# A nanobody against a MarR family regulator

A tryptophan, with its broad aromatic ring, stands on a helix of the target, a MarR family DNA-binding transcriptional regulator from Raineyella. Here a nanobody is altered one mutant at a time, each compared with the best design so far, the incumbent. However plausible, all structures and binding effects are computed, not measured.

Target: MIEQQSRPIGYWAKHLDTLINRAFEQALQDDDVTRRQWQVLSTLSWGGRSAESLHETLDAFRCDEGDSLDAAIKALEQRGWLVARDGILALTTAGETACEDLRQDVDKVRADMSRGISPEDFRIAVDTLQAMCDNLSPAHKD

Starting nanobody: QVQLVETGGGLVQPGGSLRLSCTASGFIFELYPMTWYRQAPGKQRELVAVIDEFIGITNYTDSVRGRFTISRDNTKNMVYLQMNSLKPEDTAVYYCNVYGSESWGQGTQVTVSS

A model of the two together, with the target as the first chain:
């Protein structure tokens, strides 16, 4: 049995990241939607974009190897949630409805995580973690 | 209670630039997408730009793409709209907003005229 002592900051950082990812994946589970598919849905919910523009935006961010943008787009097209028209990818009415439902589930994860935490305390926590990251990366540039 | 204060508007000639700022409070700023809207006289309020809360993904309405840039500073609870190559059709009151909020600020007037 592990002794119940104060855990170091690195344990909490890793544990929180694991819990956030698990909660997010569970929130998407009802519609069998991957994180990459959610990124596409949420981006297009704010307006249609060319495939090139979407790739430019989303490929610039890190993602897991099994999380291809092209595969996500194809899966969403096959479900009838997005359509390509004149070189523009856009959500269908079904896609807009699905995105709204998923966003409510995603918002619940954020509400649960921040429950009982003031905006000020949340900012302090984030700023502290960022400062630790900066201290360990002395060549950090913006 | 969500509060949004827009600044930086003004009168500018076509081809000019302005930078709008929005100070946000009353919520955990970094957890939500932030948006800019605009409303021209006699028209409905329209989405101009959005920046997401997760990795900074942006989107724009077609008429401003390539000319306007949305950005955010989570440490200051601020969102910005850099507006370049301004045109008379960009004349409007500009509002920032946060997803899911029915609270609006006063907006900031941008007037582009020769």
């Amino acid at each position: 049995m592990i002794e119940q002592q104060s855990r170091p900051i690195g344990y909490w950082a890793k544990h929180l990241d694991t819990l956030i990812n698990r909660a997010f994946e569970q929130a998407l589970q009802d519609d069998d939607v991957t994180r990459r598919q959610w990124q596409v849905l949420s981006t297009l919910s704010w307006g249609g974009r060319s495939a090139e523009s979407l790739h430019e935006t989303l490929d610039a961010f890190r993602c897991d190897e099994g999380d291809s943008l092209d595969a996500a787009i194809k899966a969403l097209e096959q479900r009838g949630w997005l359509v390509a028209r004149d070189g523009i990818l856009a959500l269908t009415t079904a896609g807009e409805t699905a995105c709204e439902d998923l966003r409510q589930d995603v918002d619940k994860v954020r509400a649960d995580m921040s429950r009982g935490i003031s905006p000020e305390d949340f900012r302090i926590a984030v700023d502290t973690l960022q400062a630790m990251c900066d201290n360990l990366s002395p060549a950090h540039k913006d | 209670q969500v509060q949004l204060v827009e600044t930086g508007g003004g009168l500018v000639q076509p081809g000019g630039s302005l930078r709008l700022s929005c100070t946000a409070s009353g919520f955990i700023f970094e957890l939500y997408p932030m948006t800019w809207y605009r409303q021209a006289p006699g028209k409905q309020r329209e989405l101009v730009a959005v920046i997401d809360e997760f990795i900074g993904i942006t989107n724009y309405t077609d008429s401003v793409r390539g000319r306007f840039t949305i950005s955010r500073d989570n440490t200051k609870n601020m969102v910005y709209l850099q507006m370049n190559s301004l045109k008379p059709e960009d004349t409007a009151v500009y509002y920032c907003n946060v997803y899911g909020s029915e609270s609006w600020g006063q907006g900031t007037q941008v007037t582009v005229s020769s």

Numbering is sequential along each chain and follows no antibody scheme. Changes always concern the binder.

## Around the target's Trp46

Would p.Pro33Leu, p.Val50Pro and p.Glu53Arg together make a stronger or a weaker candidate? Prediction: much weaker, it seems. Binder Pro33 grazes target Trp46, Val50 rests against it, and Glu53 forms a salt bridge with target Arg110. The mutant has no reliable pose. Charge reversal or a backbone-constraining proline could be responsible, but neither is tested alone.

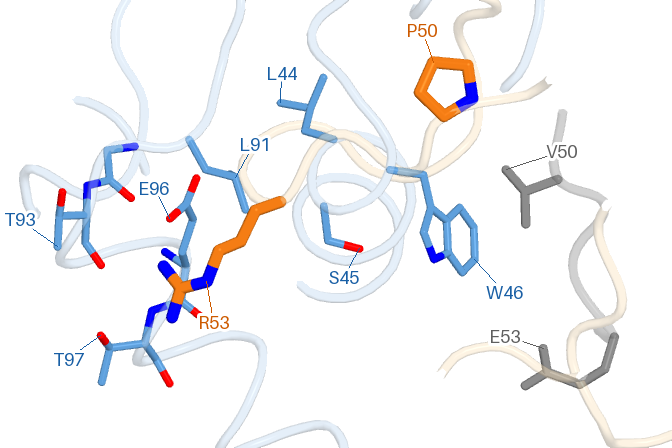
Changes p.Glu53Arg and p.Val50Pro overlaid on the earlier pose near target Ser45, Trp46 and Glu96, with old side chains gray, new ones orange and target residues blue. These views use one predicted model apiece and draw its polar contacts as dashes; some don't hold up in repeat predictions, and the text doesn't count them.

Could p.Tyr99Arg, in CDR3, give a tighter hold? Prediction: no, the hold stays similar. Like tyrosine, arginine lies against target Arg103. It adds salt bridges to target Glu100 and Asp107, perhaps offset by repulsion from Arg103 and a lost backbone hydrogen bond from binder Leu31. Tyrosine stays.

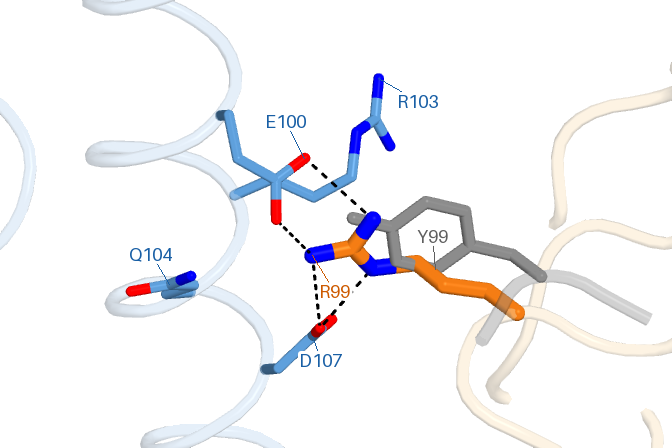
Change p.Tyr99Arg beside target Glu100, Arg103 and Asp107.

Does p.Asn59Lys, in CDR2, compromise recognition? Prediction: yes, severely. Asparagine hydrogen-bonds to the backbone of target Thr43 and Gly47 and touches Trp46 and Arg49. Lysine leaves no credible pose, possibly because it is too long and brings positive charge near Arg49.

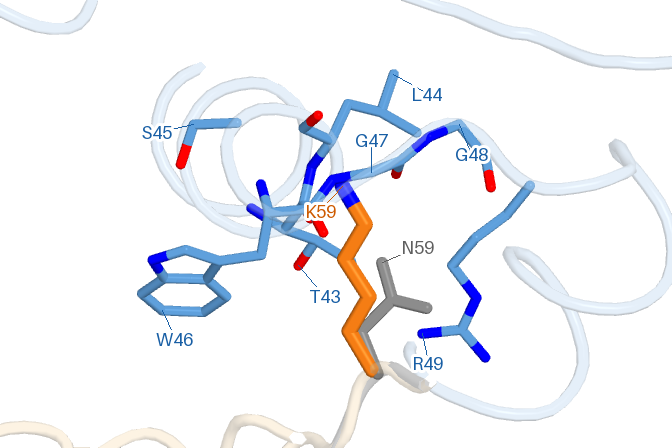
Change p.Asn59Lys overlaid on the earlier pose near target Thr43, Trp46 and Arg49.

Would p.Asn59Val make a stronger or a weaker candidate? Prediction: much stronger, it seems. Valine gives up the hydrogen bonds and nestles against target Thr43 and Trp46. Binder Tyr32, Thr35 and Ile55 gain contacts with target Arg110, Trp46 and Trp38, respectively, while binder Glu53 loses its salt bridge. A compact nonpolar group probably seats the interface better. This mutant becomes the incumbent.

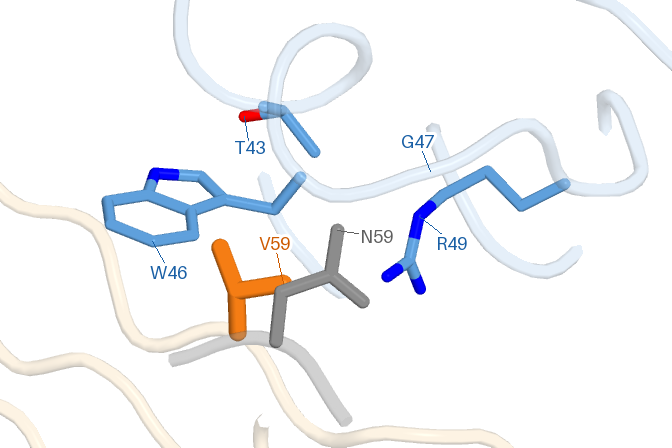
Change p.Asn59Val beside target Thr43 and Trp46.

Could p.Val59Tyr tighten the hold? Prediction: no, a far looser hold. Tyrosine touches target Trp46 and hydrogen-bonds to its backbone, but leaves Thr43. Binder Thr35 and Leu47 lose Trp46, suggesting that the large ring displaces its neighbours.

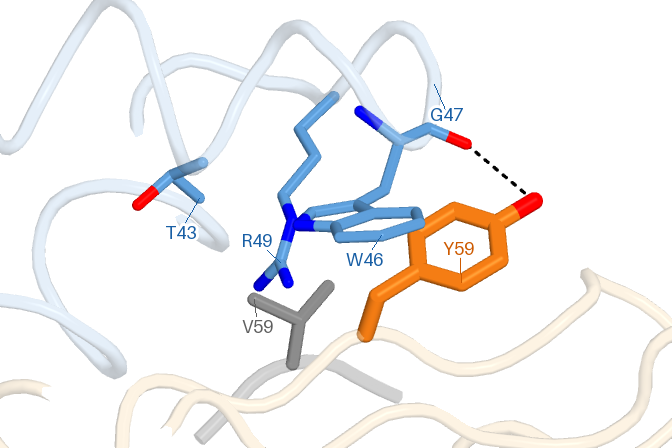
Change p.Val59Tyr beside target Thr43, Trp46 and Gly47.

## The surface around the target's Arg110

Does p.Leu31Lys, in CDR1, compromise recognition? Prediction: yes, badly. Lysine keeps the backbone hydrogen bond to target Arg110 and lies against that residue, but abandons leucine's contacts with target Met113 and Phe122. This greasy patch probably suits a charged group poorly.

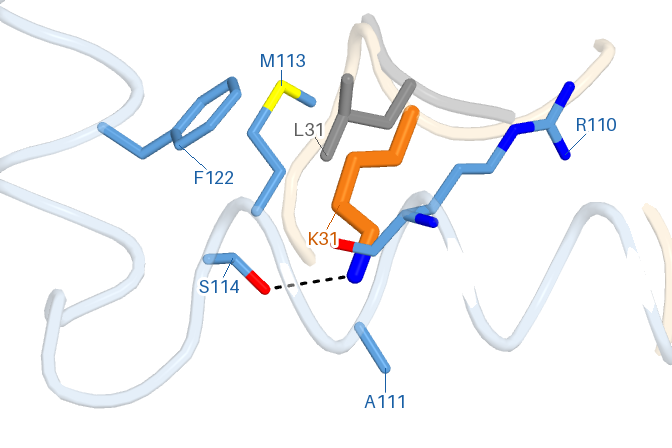
Change p.Leu31Lys beside target Arg110, Met113 and Phe122.

Would p.Pro33Tyr, p.Gly56Val and p.Tyr99Trp make a stronger or a weaker candidate? Prediction: far weaker, it seems. Binder Tyr33 and Val56 make firmer contacts than their predecessors, with target Trp46 and Phe61, respectively. Binder position 99 keeps target Arg103 and trades Trp46 for Asp107. These contacts do not explain the decline.

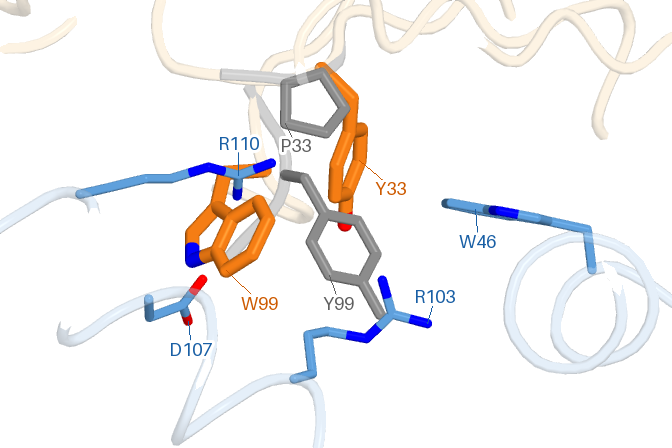
Changes p.Tyr99Trp and p.Pro33Tyr near target Trp46, Arg103 and Asp107.

Could p.Tyr99Asn give a tighter hold? Prediction: no, much the same hold. Ring contacts with target Trp46 and Arg103 give way to a hydrogen bond with Asp107. The position seems tolerant, and the incumbent stands.

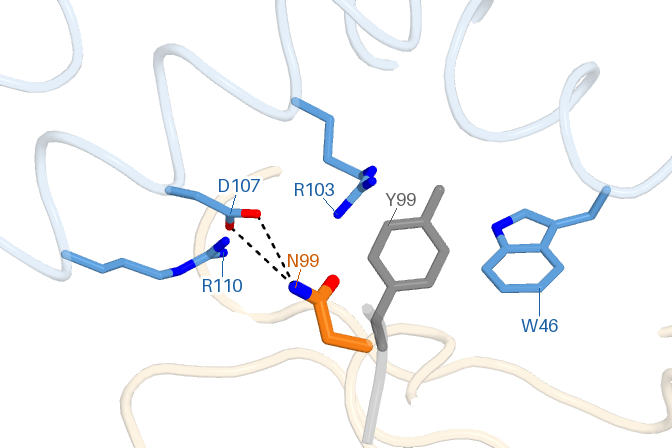
Change p.Tyr99Asn near target Trp46, Arg103 and Asp107.

Do p.Ile28Thr, p.Leu31Glu and p.Gly56Leu compromise recognition? Prediction: yes, greatly. Binder position 28 loses target Pro119 and Phe122, while position 31 loses Met113, Phe122 and its hydrogen bond to Arg110. Binder Leu56, like glycine, only brushes target Phe61. Stripping nonpolar contacts from CDR1 is a likely cause, though the changes are not separated.

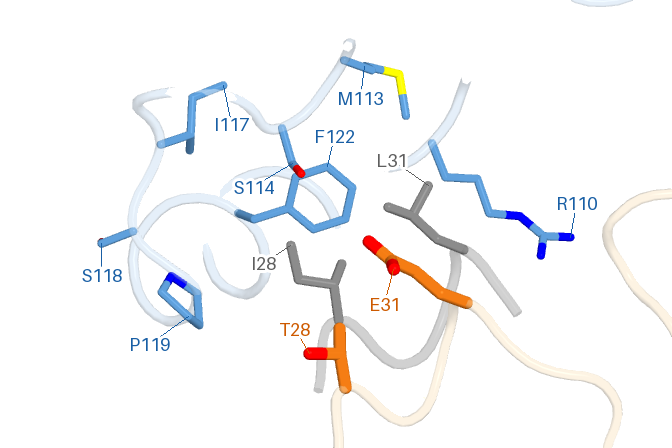
Changes p.Leu31Glu and p.Ile28Thr near target Arg110, Met113, Pro119 and Phe122.

## The tip of CDR2

Would p.Ile55Pro make a stronger or a weaker candidate? Prediction: much weaker, it seems. Isoleucine leans on target Trp38 and Gln39, whereas proline meets Phe61 instead, and binder Phe54 leaves target Phe24. Proline's rigid backbone may redirect the loop.

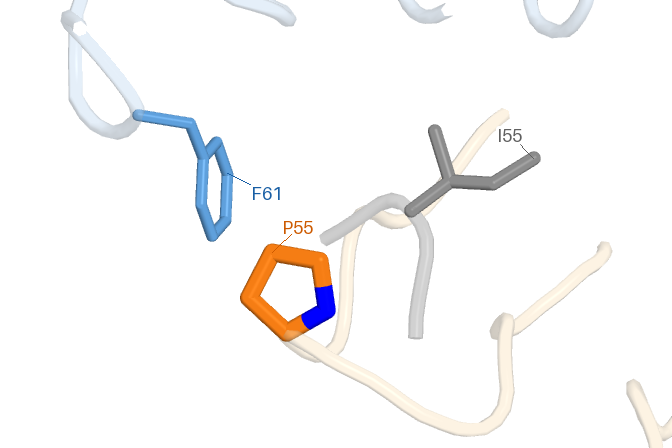
Change p.Ile55Pro beside target Phe61, with the old binder overlaid on the new pose.

Could p.Ile57Met tighten the hold? Prediction: no, it loosens considerably. Methionine keeps target Leu58 and adds Phe61, while binder Arg65 loses its salt bridge to target Glu56. The contacts give little explanation, though isoleucine's stiffer, branched shape may fit better.

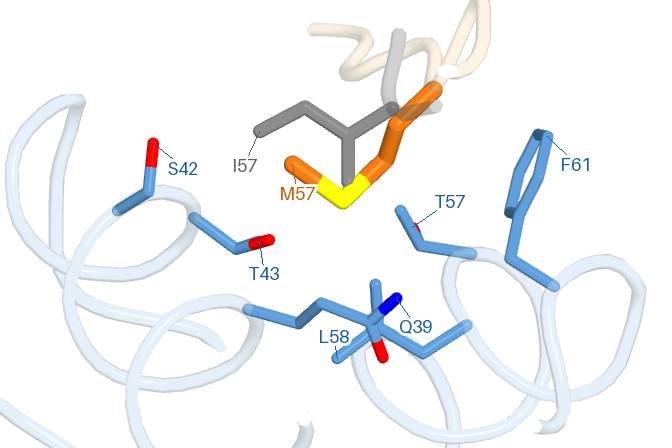
Change p.Ile57Met beside target Leu58 and Phe61.

Do p.Phe54Arg, p.Ile55Leu and p.Tyr99Arg compromise recognition? Prediction: no, recognition improves. Binder position 54 keeps target Phe24, loses Trp38, and gains hydrogen bonds to Asn21 and, through its own backbone, Arg35. Binder Leu55 retains target Trp38 and Gln39 and adds backbone hydrogen bonds to Arg35 and Gln39. Binder Arg99 stays against target Arg103 but leaves Trp46. That change alone was neutral earlier, so the CDR2 pair may matter more. All three enter the incumbent.

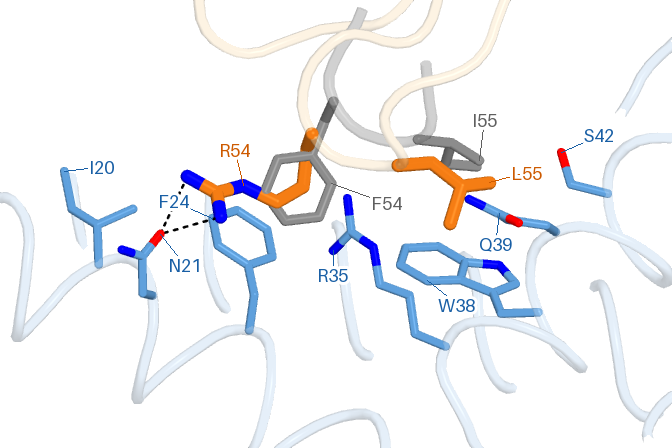
Changes p.Phe54Arg and p.Ile55Leu near target Asn21, Phe24, Arg35, Trp38 and Gln39.

## The patches at the target's Phe122 and Phe61

Would p.Glu30Ser make a stronger or a weaker candidate? Prediction: stronger, it seems. Glutamate presses against target Phe122, while serine only skims Phe122 and Val126. Binder Ile28, Thr75 and Asn77 gain contacts with target Ser114, Asp127 and Arg123, respectively. Removing a charge from this nonpolar surface may let the neighbours settle closer. Serine is carried forward.

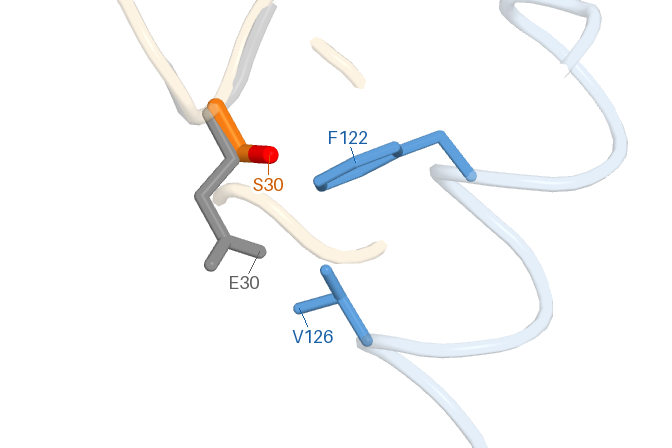
Change p.Glu30Ser beside target Phe122 and Val126.

Could p.Ile57Ala give a tighter hold? Prediction: no, a much looser one. Isoleucine now spans target Gln39, Leu58 and Phe61, but alanine scarcely reaches Phe61. Binder Leu55 also loses target Trp38 and its backbone hydrogen bonds, so isoleucine probably braces the loop.

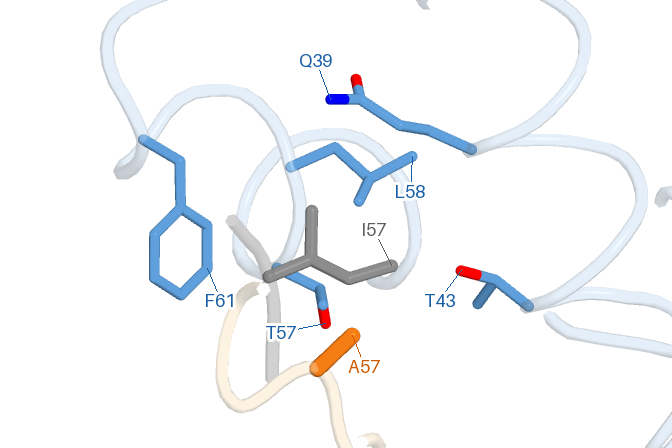
Change p.Ile57Ala near target Gln39, Leu58 and Phe61.

Does p.Leu31Gln compromise recognition? Prediction: yes, recognition suffers. Glutamine preserves leucine's contacts with target Arg110, Met113 and Phe122, including the backbone hydrogen bond. Lost contacts cannot explain this, but placing a polar amide against nonpolar groups may.

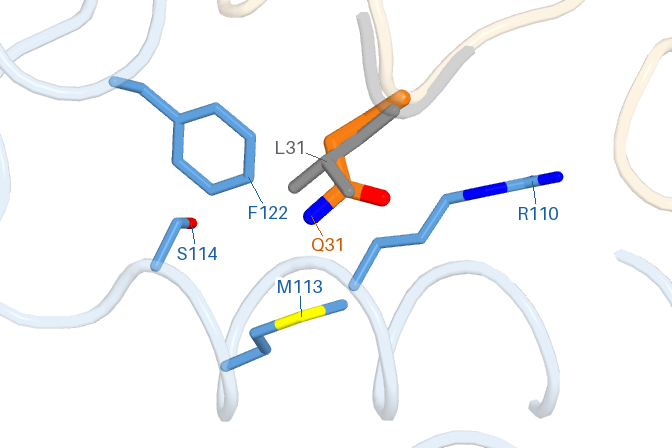
Change p.Leu31Gln beside target Arg110, Met113 and Phe122.

Would p.Ser30Gly, p.Arg54Phe and p.Leu55Val make a stronger or a weaker candidate? Prediction: far weaker, it seems. Binder Gly30 has no lasting contact, and Phe54 keeps target Phe24 but loses the hydrogen bond to Asn21. Binder Val55 leaves target Arg35, Trp38 and Gln39 for Phe61. This echoes the proline mutant, although no single change can be blamed.

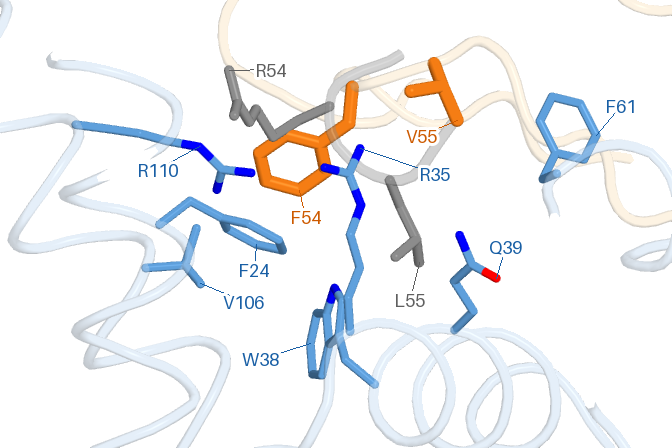
Changes p.Arg54Phe and p.Leu55Val near target Phe24, Trp38, Gln39 and Phe61.

## The whole interface

The best design carries p.Glu30Ser, p.Phe54Arg, p.Ile55Leu, p.Asn59Val and p.Tyr99Arg. It has a confidently modelled interface and is predicted to bind far better than the starting nanobody.

Final nanobody: QVQLVETGGGLVQPGGSLRLSCTASGFIFSLYPMTWYRQAPGKQRELVAVIDERLGITVYTDSVRGRFTISRDNTKNMVYLQMNSLKPEDTAVYYCNVRGSESWGQGTQVTVSS

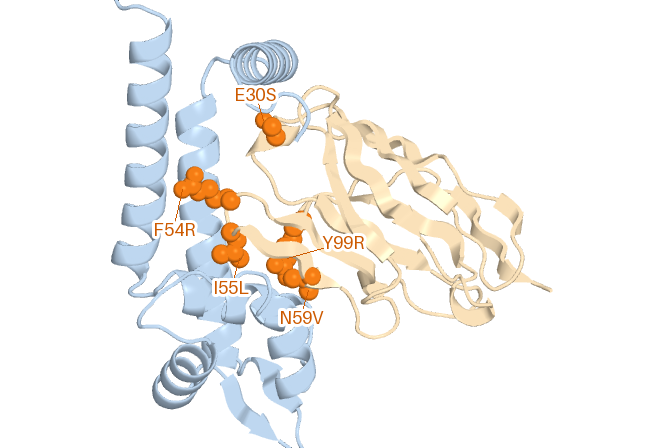
The final complex, with the target pale blue, the binder pale orange and side chains differing from the start as orange spheres.

The predictions favor well-fitted nonpolar side chains at the main contacts: binder Leu31 against target Met113 and Phe122, with Ile28 alongside; Ile57 against Leu58 and Phe61; and compact Val59 by Thr43. Binder Thr35, Leu47 and Val50 gather around target Trp46. Binder Arg54 and Leu55 are favored as a pair, combining hydrogen bonds with cover for target Phe24 and Trp38. Small, uncharged serine suits binder position 30, while position 99 accepts tyrosine, arginine or asparagine.

In the binder, the predictions argue against polar or charged side chains at 31, long or bulky ones at 59, proline at 55, and methionine or alanine at 57. An extra salt bridge is no guarantee: the one from binder Glu53 to target Arg110 returns in several mutants predicted to bind much more weakly.